# Fitting a nanobody to a CopG family regulator

A lone lysine sits between a glutamate-rich helix and a leucine-rich loop on the target, a CopG family transcriptional regulator from Mesorhizobium. The binder is a 125-residue nanobody. Every structure and outcome here is a model's prediction, not an experimental measurement.

Target sequence: MRELPFDVDADAVIEVGRYLDGHAKTTAVSISEALRVIRRRVNKSRVGDSGLEELIVESAAARKLALLLDNHN

Starting nanobody: EVQLLESGGGEVQPGGSLRLSCAASGFTLGDYVMSWYRQAPGKQREWVSTILRSTITLYAESVKGRFTISRDNAKNTLYLQMSSLRAEDTAVYYCAKNGNFNYYLGDDESLIEYWGQGTLVTVKP

The predicted pose of the binder on its target:
Amino acid sequence: MRELPFDVDADAVIEVGRYLDGHAKTTAVSISEALRVIRRRVNKSRVGDSGLEELIVESAAARKLALLLDNHN
Amino acid sequence: EVQLLESGGGEVQPGGSLRLSCAASGFTLGDYVMSWYRQAPGKQREWVSTILRSTITLYAESVKGRFTISRDNAKNTLYLQMSSLRAEDTAVYYCAKNGNFNYYLGDDESLIEYWGQGTLVTVKP
């Protein structure tokens, strides 16, 4: 069994997937809302907010979901 | 007045590299979603790559790992670094500025507010 590297965050990947899989395809994914909701669910994750945002954006684009670019740094 | 001026196109051998530039004027490039598109002769224009205001980059599957979009805010210029070029990369490449700050759907040209005039890339046998 292979241990995940310290800098790979399986919990973040899983929770991003769950959030997006549950998201209606008829509405845009709010980046700010997704960050807020997912961060609370993965509070032990070491991925920073910029890394989590990147994961959300890439994962949503792969699912052909529209994005609302409402995150202000 | 908004202008996008592409340059850097040319003829290159398969496996070669080329860097495209898009000089922007009339707006601050870093405040907008910017993209590259391409159109081969007789084909529909297709999305290549996008850089978001947050600097997250996205790529069409056909170019992923070979092309890199970037920008230099000091020079108000967008770049596309192309490597491992193939015959199917032959096309006119367009710089594109999205108008909508708040909404993005990757391959949807309807969000593009301004287009450059294009620069030709030819990958020869």

Numbering is sequential along each chain and follows no antibody scheme. At the start, the binder's CDR2 residues L52, I56 and L58 gather around V57 on the target helix, while CDR3 runs along the target loop from A66 to L69. Each variant is made from the best design so far and compared with it.

## Variant 1: F101P

Does F101P make the binder stick better to the target?

Result: Yes, it improves predicted binding and is carried forward. Both phenylalanine and proline at this CDR3 position only graze target L69, and binder Y103 loses its contact with target A28. The contacts do not explain the gain.

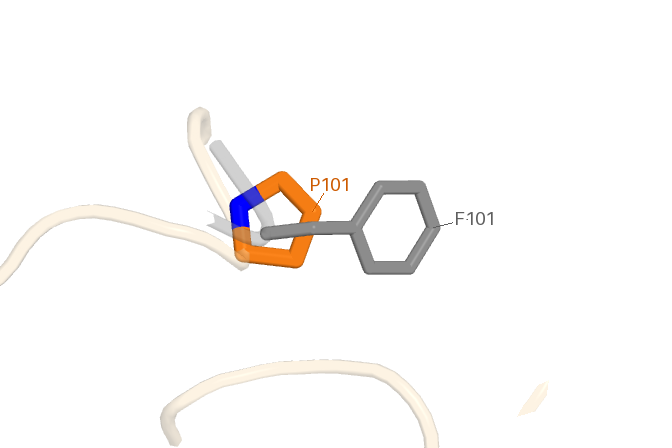
F101P is shown with the old side chain gray and the new one orange; target residues, blue in close-ups, are too distant to appear here. Only one of the repeated predictions is pictured each time, with dashes for its possible hydrogen bonds; a bond that most other predictions lack is treated as absent in the text.

## Variant 2: L52K and Y103P

What are L52K and Y103P together likely to do to binding?

Result: Likely diminish it greatly, so neither is kept. Binder L52 rests against target V57 and L69, and binder Y103 against target A66, but the variant cannot be placed reliably. Lysine brings charge to a nonpolar patch and proline may distort the CDR3 backbone; either or both could be responsible.

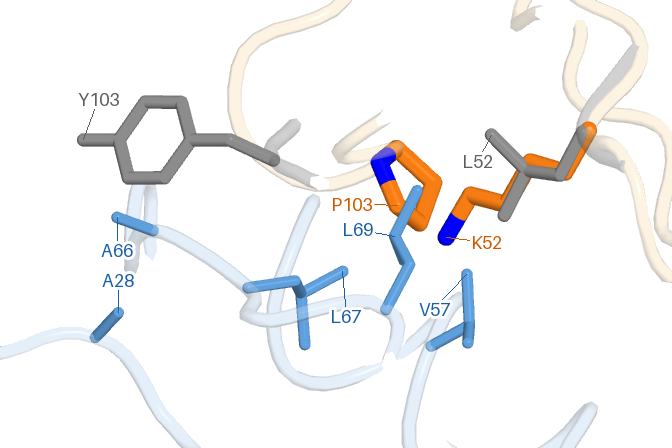
L52K and Y103P are laid onto the earlier design's pose, beside target A28, V57, A66, L67 and L69.

## Variant 3: L52Y

Would L52Y disrupt binding to the target?

Result: Yes, predicted binding is weaker, and leucine stays. Leucine bridges target V57 and L69, whereas the tyrosine variant has no dependable pose. The larger ring with its polar hydroxyl may fit poorly between helix and loop.

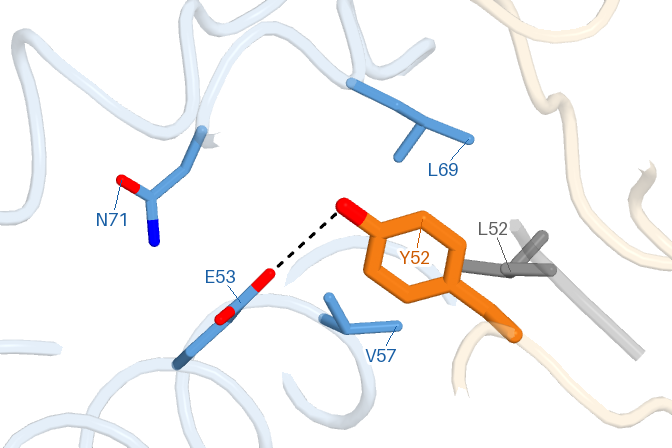
L52Y is shown with target E53, V57, L69 and N71.

## Variant 4: T55G

Does T55G help the nanobody hold the target?

Result: Yes, modelled binding improves, and glycine is carried forward. Neither residue at this CDR2 position makes lasting contact with the target, but binder L58 now also reaches target A61. Glycine allows backbone angles that threonine resists, which may let CDR2 settle against the helix.

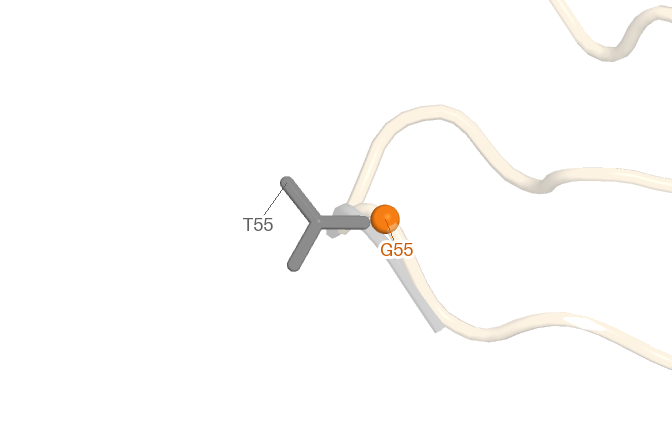
T55G is shown with no target residue near enough to draw.

## Variant 5: Y104M

What is Y104M likely to do to binding?

Result: Likely diminish it, so tyrosine stays. Methionine preserves this CDR3 position's backbone hydrogen bond and packing with target L67, but loses the contact with target L69. The broad aromatic ring seems to cover the leucine-rich surface better than a slender chain.

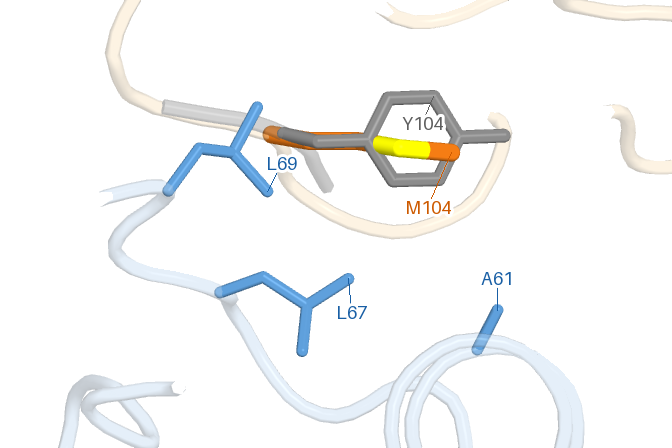
Y104M is shown with target A61, L67 and L69.

## Variant 6: L52D

Would L52D disrupt binding?

Result: Yes, predicted binding is severely disrupted, and the substitution is dropped. Leucine's packing against target V57 and L69 gives way to an uncertain pose. Burying a carboxylate among nonpolar groups is costly, and the lysine, tyrosine and aspartate variants together suggest that this spot prefers a medium-sized aliphatic side chain.

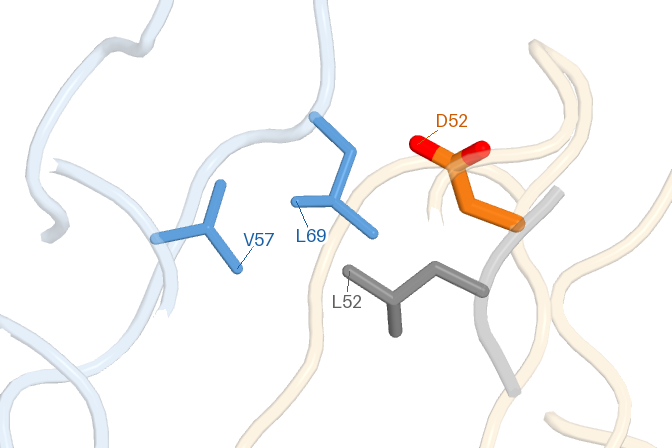
L52D is shown with target V57 and L69.

## Variant 7: G106V and D107G

Do G106V and D107G make the binder stick better?

Result: Yes, predicted binding improves greatly, and both are carried forward. In CDR3, valine now lies against target A61 and K64, where glycine had no stable contact. Binder L105 also gains contact with K64. Meanwhile, the salt bridge from binder D107 to K64 disappears, and binder Y104 stops packing against target L67.

Lysine has a long hydrocarbon stem, and covering it may be worth more than pairing with its charge. The substitutions come together, however, so neither can take the credit alone.

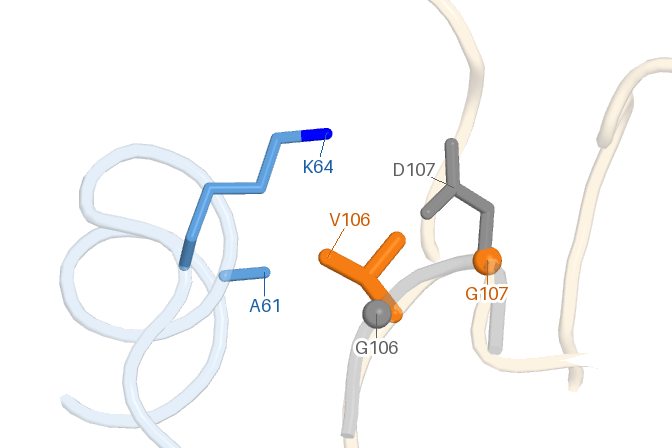
G106V and D107G are shown with target A61 and K64.

## Variant 8: I56K

What is the likely effect of I56K on binding?

Result: It likely weakens it, so isoleucine stays. In CDR2, isoleucine lies across target E53, E54 and V57. Lysine still touches the glutamates and adds a hydrogen bond to target S50, but gives up V57. Nonpolar contact with that valine appears to matter more than a positive charge near the acidic residues.

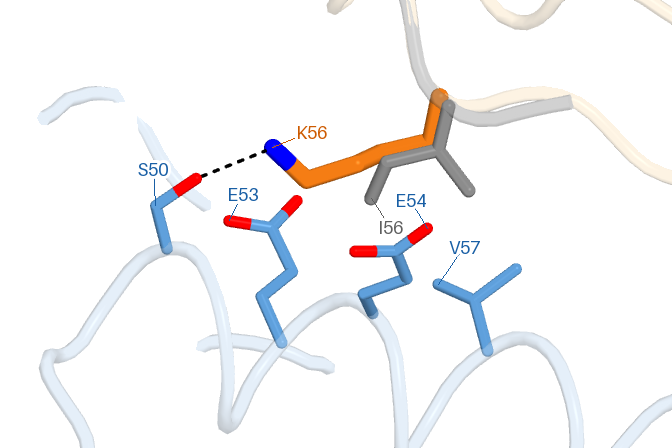
I56K is shown with target S50, E53, E54 and V57.

## Variant 9: L105Q and V106Q

Would L105Q and V106Q disrupt binding?

Result: No, predicted binding looks undisturbed, though without a gain the pair is not kept. Binder L105 touches target K64 and A66; glutamine there hydrogen-bonds to the K64 backbone and rests against target L65 and A66. Binder Q106 retains valine's contacts with target A61 and K64.

Elsewhere, binder Y104 regains packing with target L67, while binder L52 loses target V57. These exchanges may balance, with glutamine's methylene groups supplying some nonpolar surface.

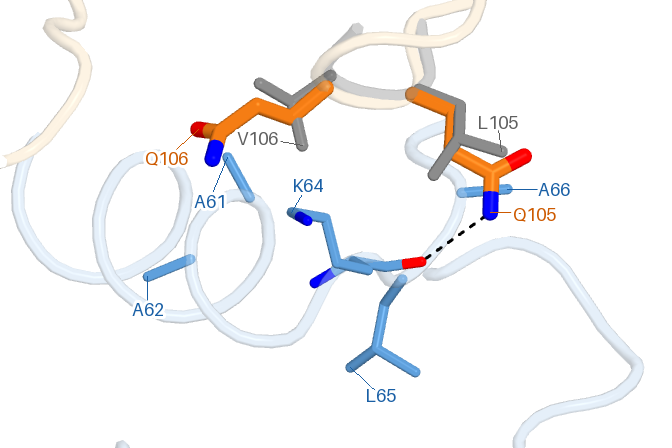
L105Q and V106Q are shown with target A61, A62, K64, L65 and A66.

## Variant 10: L58T

Does L58T tighten the binder's grip?

Result: No, it makes predicted binding worse, and leucine stays. This CDR2 leucine covers target V57, E58 and A61, while threonine only brushes V57 and A61. The shorter, more polar side chain probably cannot fill the space against the helix.

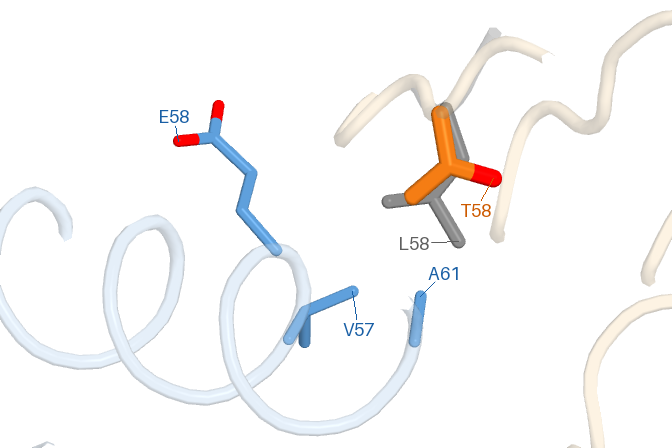
L58T is shown with target V57, E58 and A61.

## Variant 11: N102G

What is N102G likely to do to binding?

Result: Likely next to nothing, and the best design so far keeps asparagine. Both residues form the same backbone hydrogen bond from CDR3 to target L69. That bond uses only main-chain atoms, which may be why the side chain is dispensable.

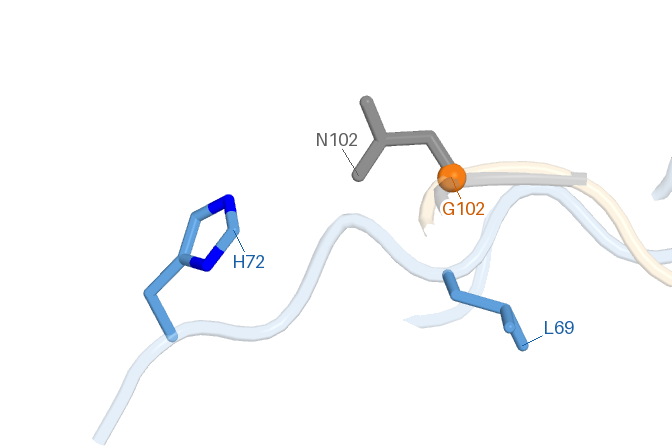
N102G is shown with target L69 and H72.

## Variant 12: N102V and V106Y

Would N102V with V106Y disrupt binding?

Result: Yes, computed binding is far weaker, and neither is kept. Binder V102 preserves the backbone bond to target L69 and adds contact with target L68. Binder Y106 still touches target A61 but loses K64. Tyrosine may be too bulky there, or the branched valine may strain CDR3; this pair cannot separate those possibilities.

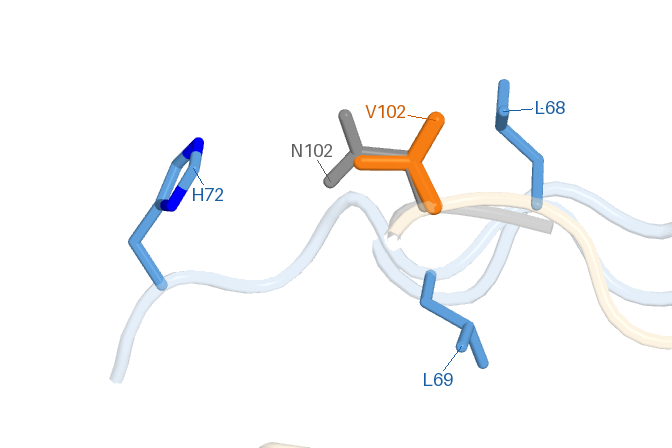
N102V is shown with target L68, L69 and H72.

## Variant 13: T57I

Does T57I make the nanobody stick better?

Result: No, predicted binding stays roughly where it was, and threonine remains. Binder T57 only skims target E58, and isoleucine finds no consistent partner, although binder L105 picks up target L65. This CDR2 side chain seems to contribute little, despite sitting between residues that grip the helix.

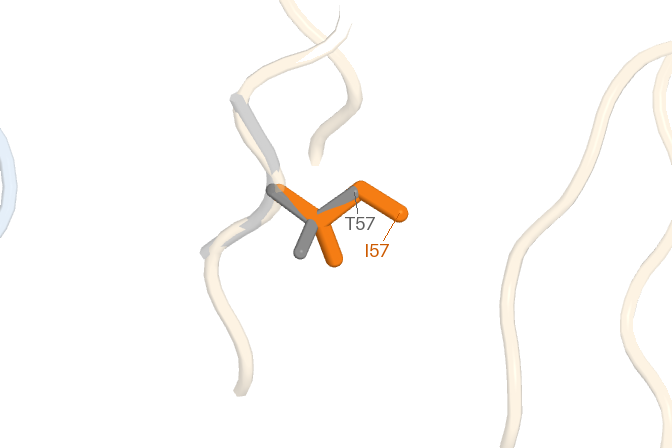
T57I is shown with no target residue close enough to appear.

## Variant 14: P101G

What would P101G be expected to do to binding?

Result: Likely very little, so proline stays. Its faint touch on target L69 disappears, while binder R53 gains packing with L69 and a hydrogen bond to its backbone, and binder N102 meets target L68. Since flexible glycine does about as well as rigid proline, the gain from F101P may come from removing phenylalanine rather than stiffening the loop.

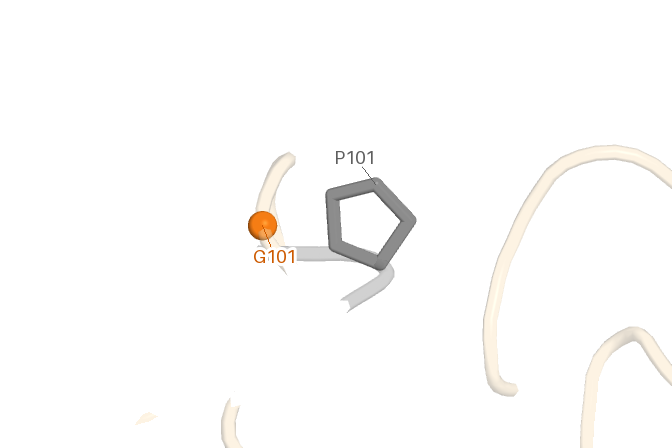
P101G is shown with no target residue within drawing range.

## Variant 15: L58M

Would L58M disrupt binding to the target?

Result: Yes, modelled binding weakens, and leucine is retained. Methionine keeps contact with target V57 but lets go of E58 and A61. Taken with L58T, this suggests that both leucine's reach and its branched shape matter, and that being nonpolar is not enough.

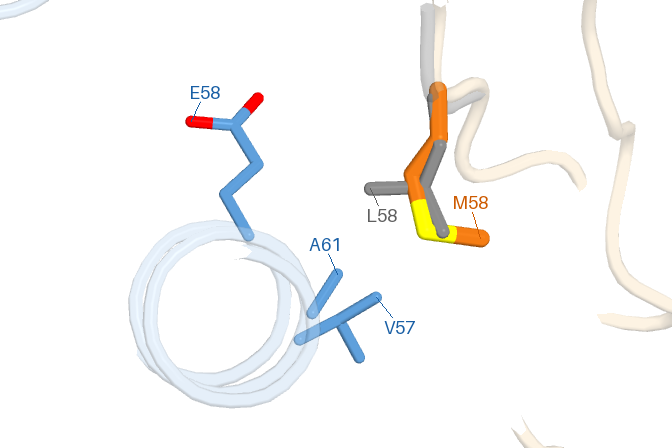
L58M is shown with target V57, E58 and A61.

## Variant 16: I56Y and N102V

Do I56Y and N102V help the binder stick?

Result: No, they make predicted binding far worse, and both are dropped. Binder Y56 touches and hydrogen-bonds to target E53 but loses isoleucine's contacts with E54 and V57. Binder V102 again keeps its backbone bond to target L69 and touches L68. The loss of V57 echoes I56K, but N102V is shared with the similarly poor variant 12 and is never tested alone, so the cause remains open.

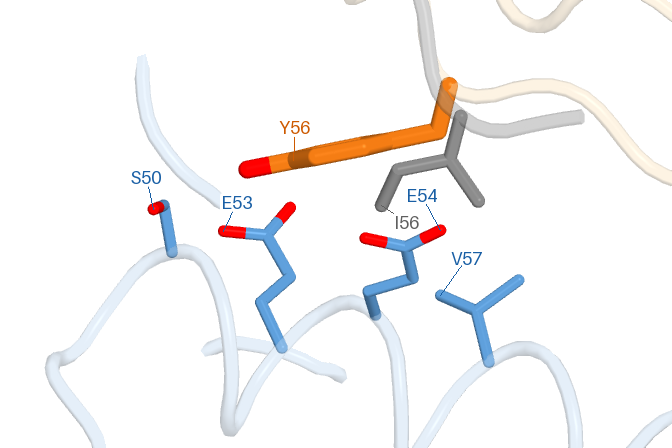
I56Y is shown with target S50, E53, E54 and V57.

## Which design comes out best?

The overall best is variant 7, carrying F101P, T55G, G106V and D107G. It is predicted to bind far better than the start, and its interface is modelled with confidence.

Final sequence: EVQLLESGGGEVQPGGSLRLSCAASGFTLGDYVMSWYRQAPGKQREWVSTILRSGITLYAESVKGRFTISRDNAKNTLYLQMSSLRAEDTAVYYCAKNGNPNYYLVGDESLIEYWGQGTLVTVKP

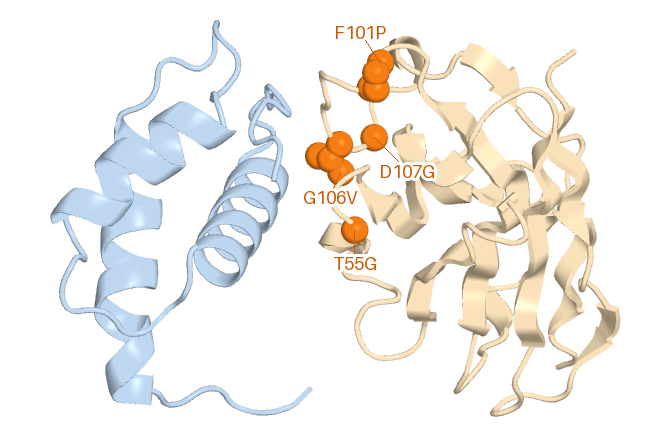
The whole final complex is shown with the target pale blue, the binder pale orange and the side chains that differ from the start as orange spheres.

## What does this target want from a binder?

On the helix, the predictions favor branched aliphatic side chains around target V57, supplied by binder L52, I56 and L58. Along the loop, they favor backbone hydrogen bonds from binder positions 102 and 104 to target L69 and L67, respectively. Binder Y104 also sets an aromatic side chain against L69, and binder Y103 covers target A28 and A66.

Near target A61 and K64, the predictions favor binder V106 with G107, even at the cost of a salt bridge, and they tolerate paired glutamines at binder positions 105 and 106. Away from the main contacts, they favor glycine at binder position 55 and proline or glycine at 101.

In the binder, the predictions argue against charge or a large ring at 52, lysine at 56, threonine or methionine at 58, and methionine at 104. Y103P, N102V, V106Y and I56Y deserve caution, though each is seen only in combination. Above all, the predictions favor preserving the close nonpolar fit across target V57, A61 and L69.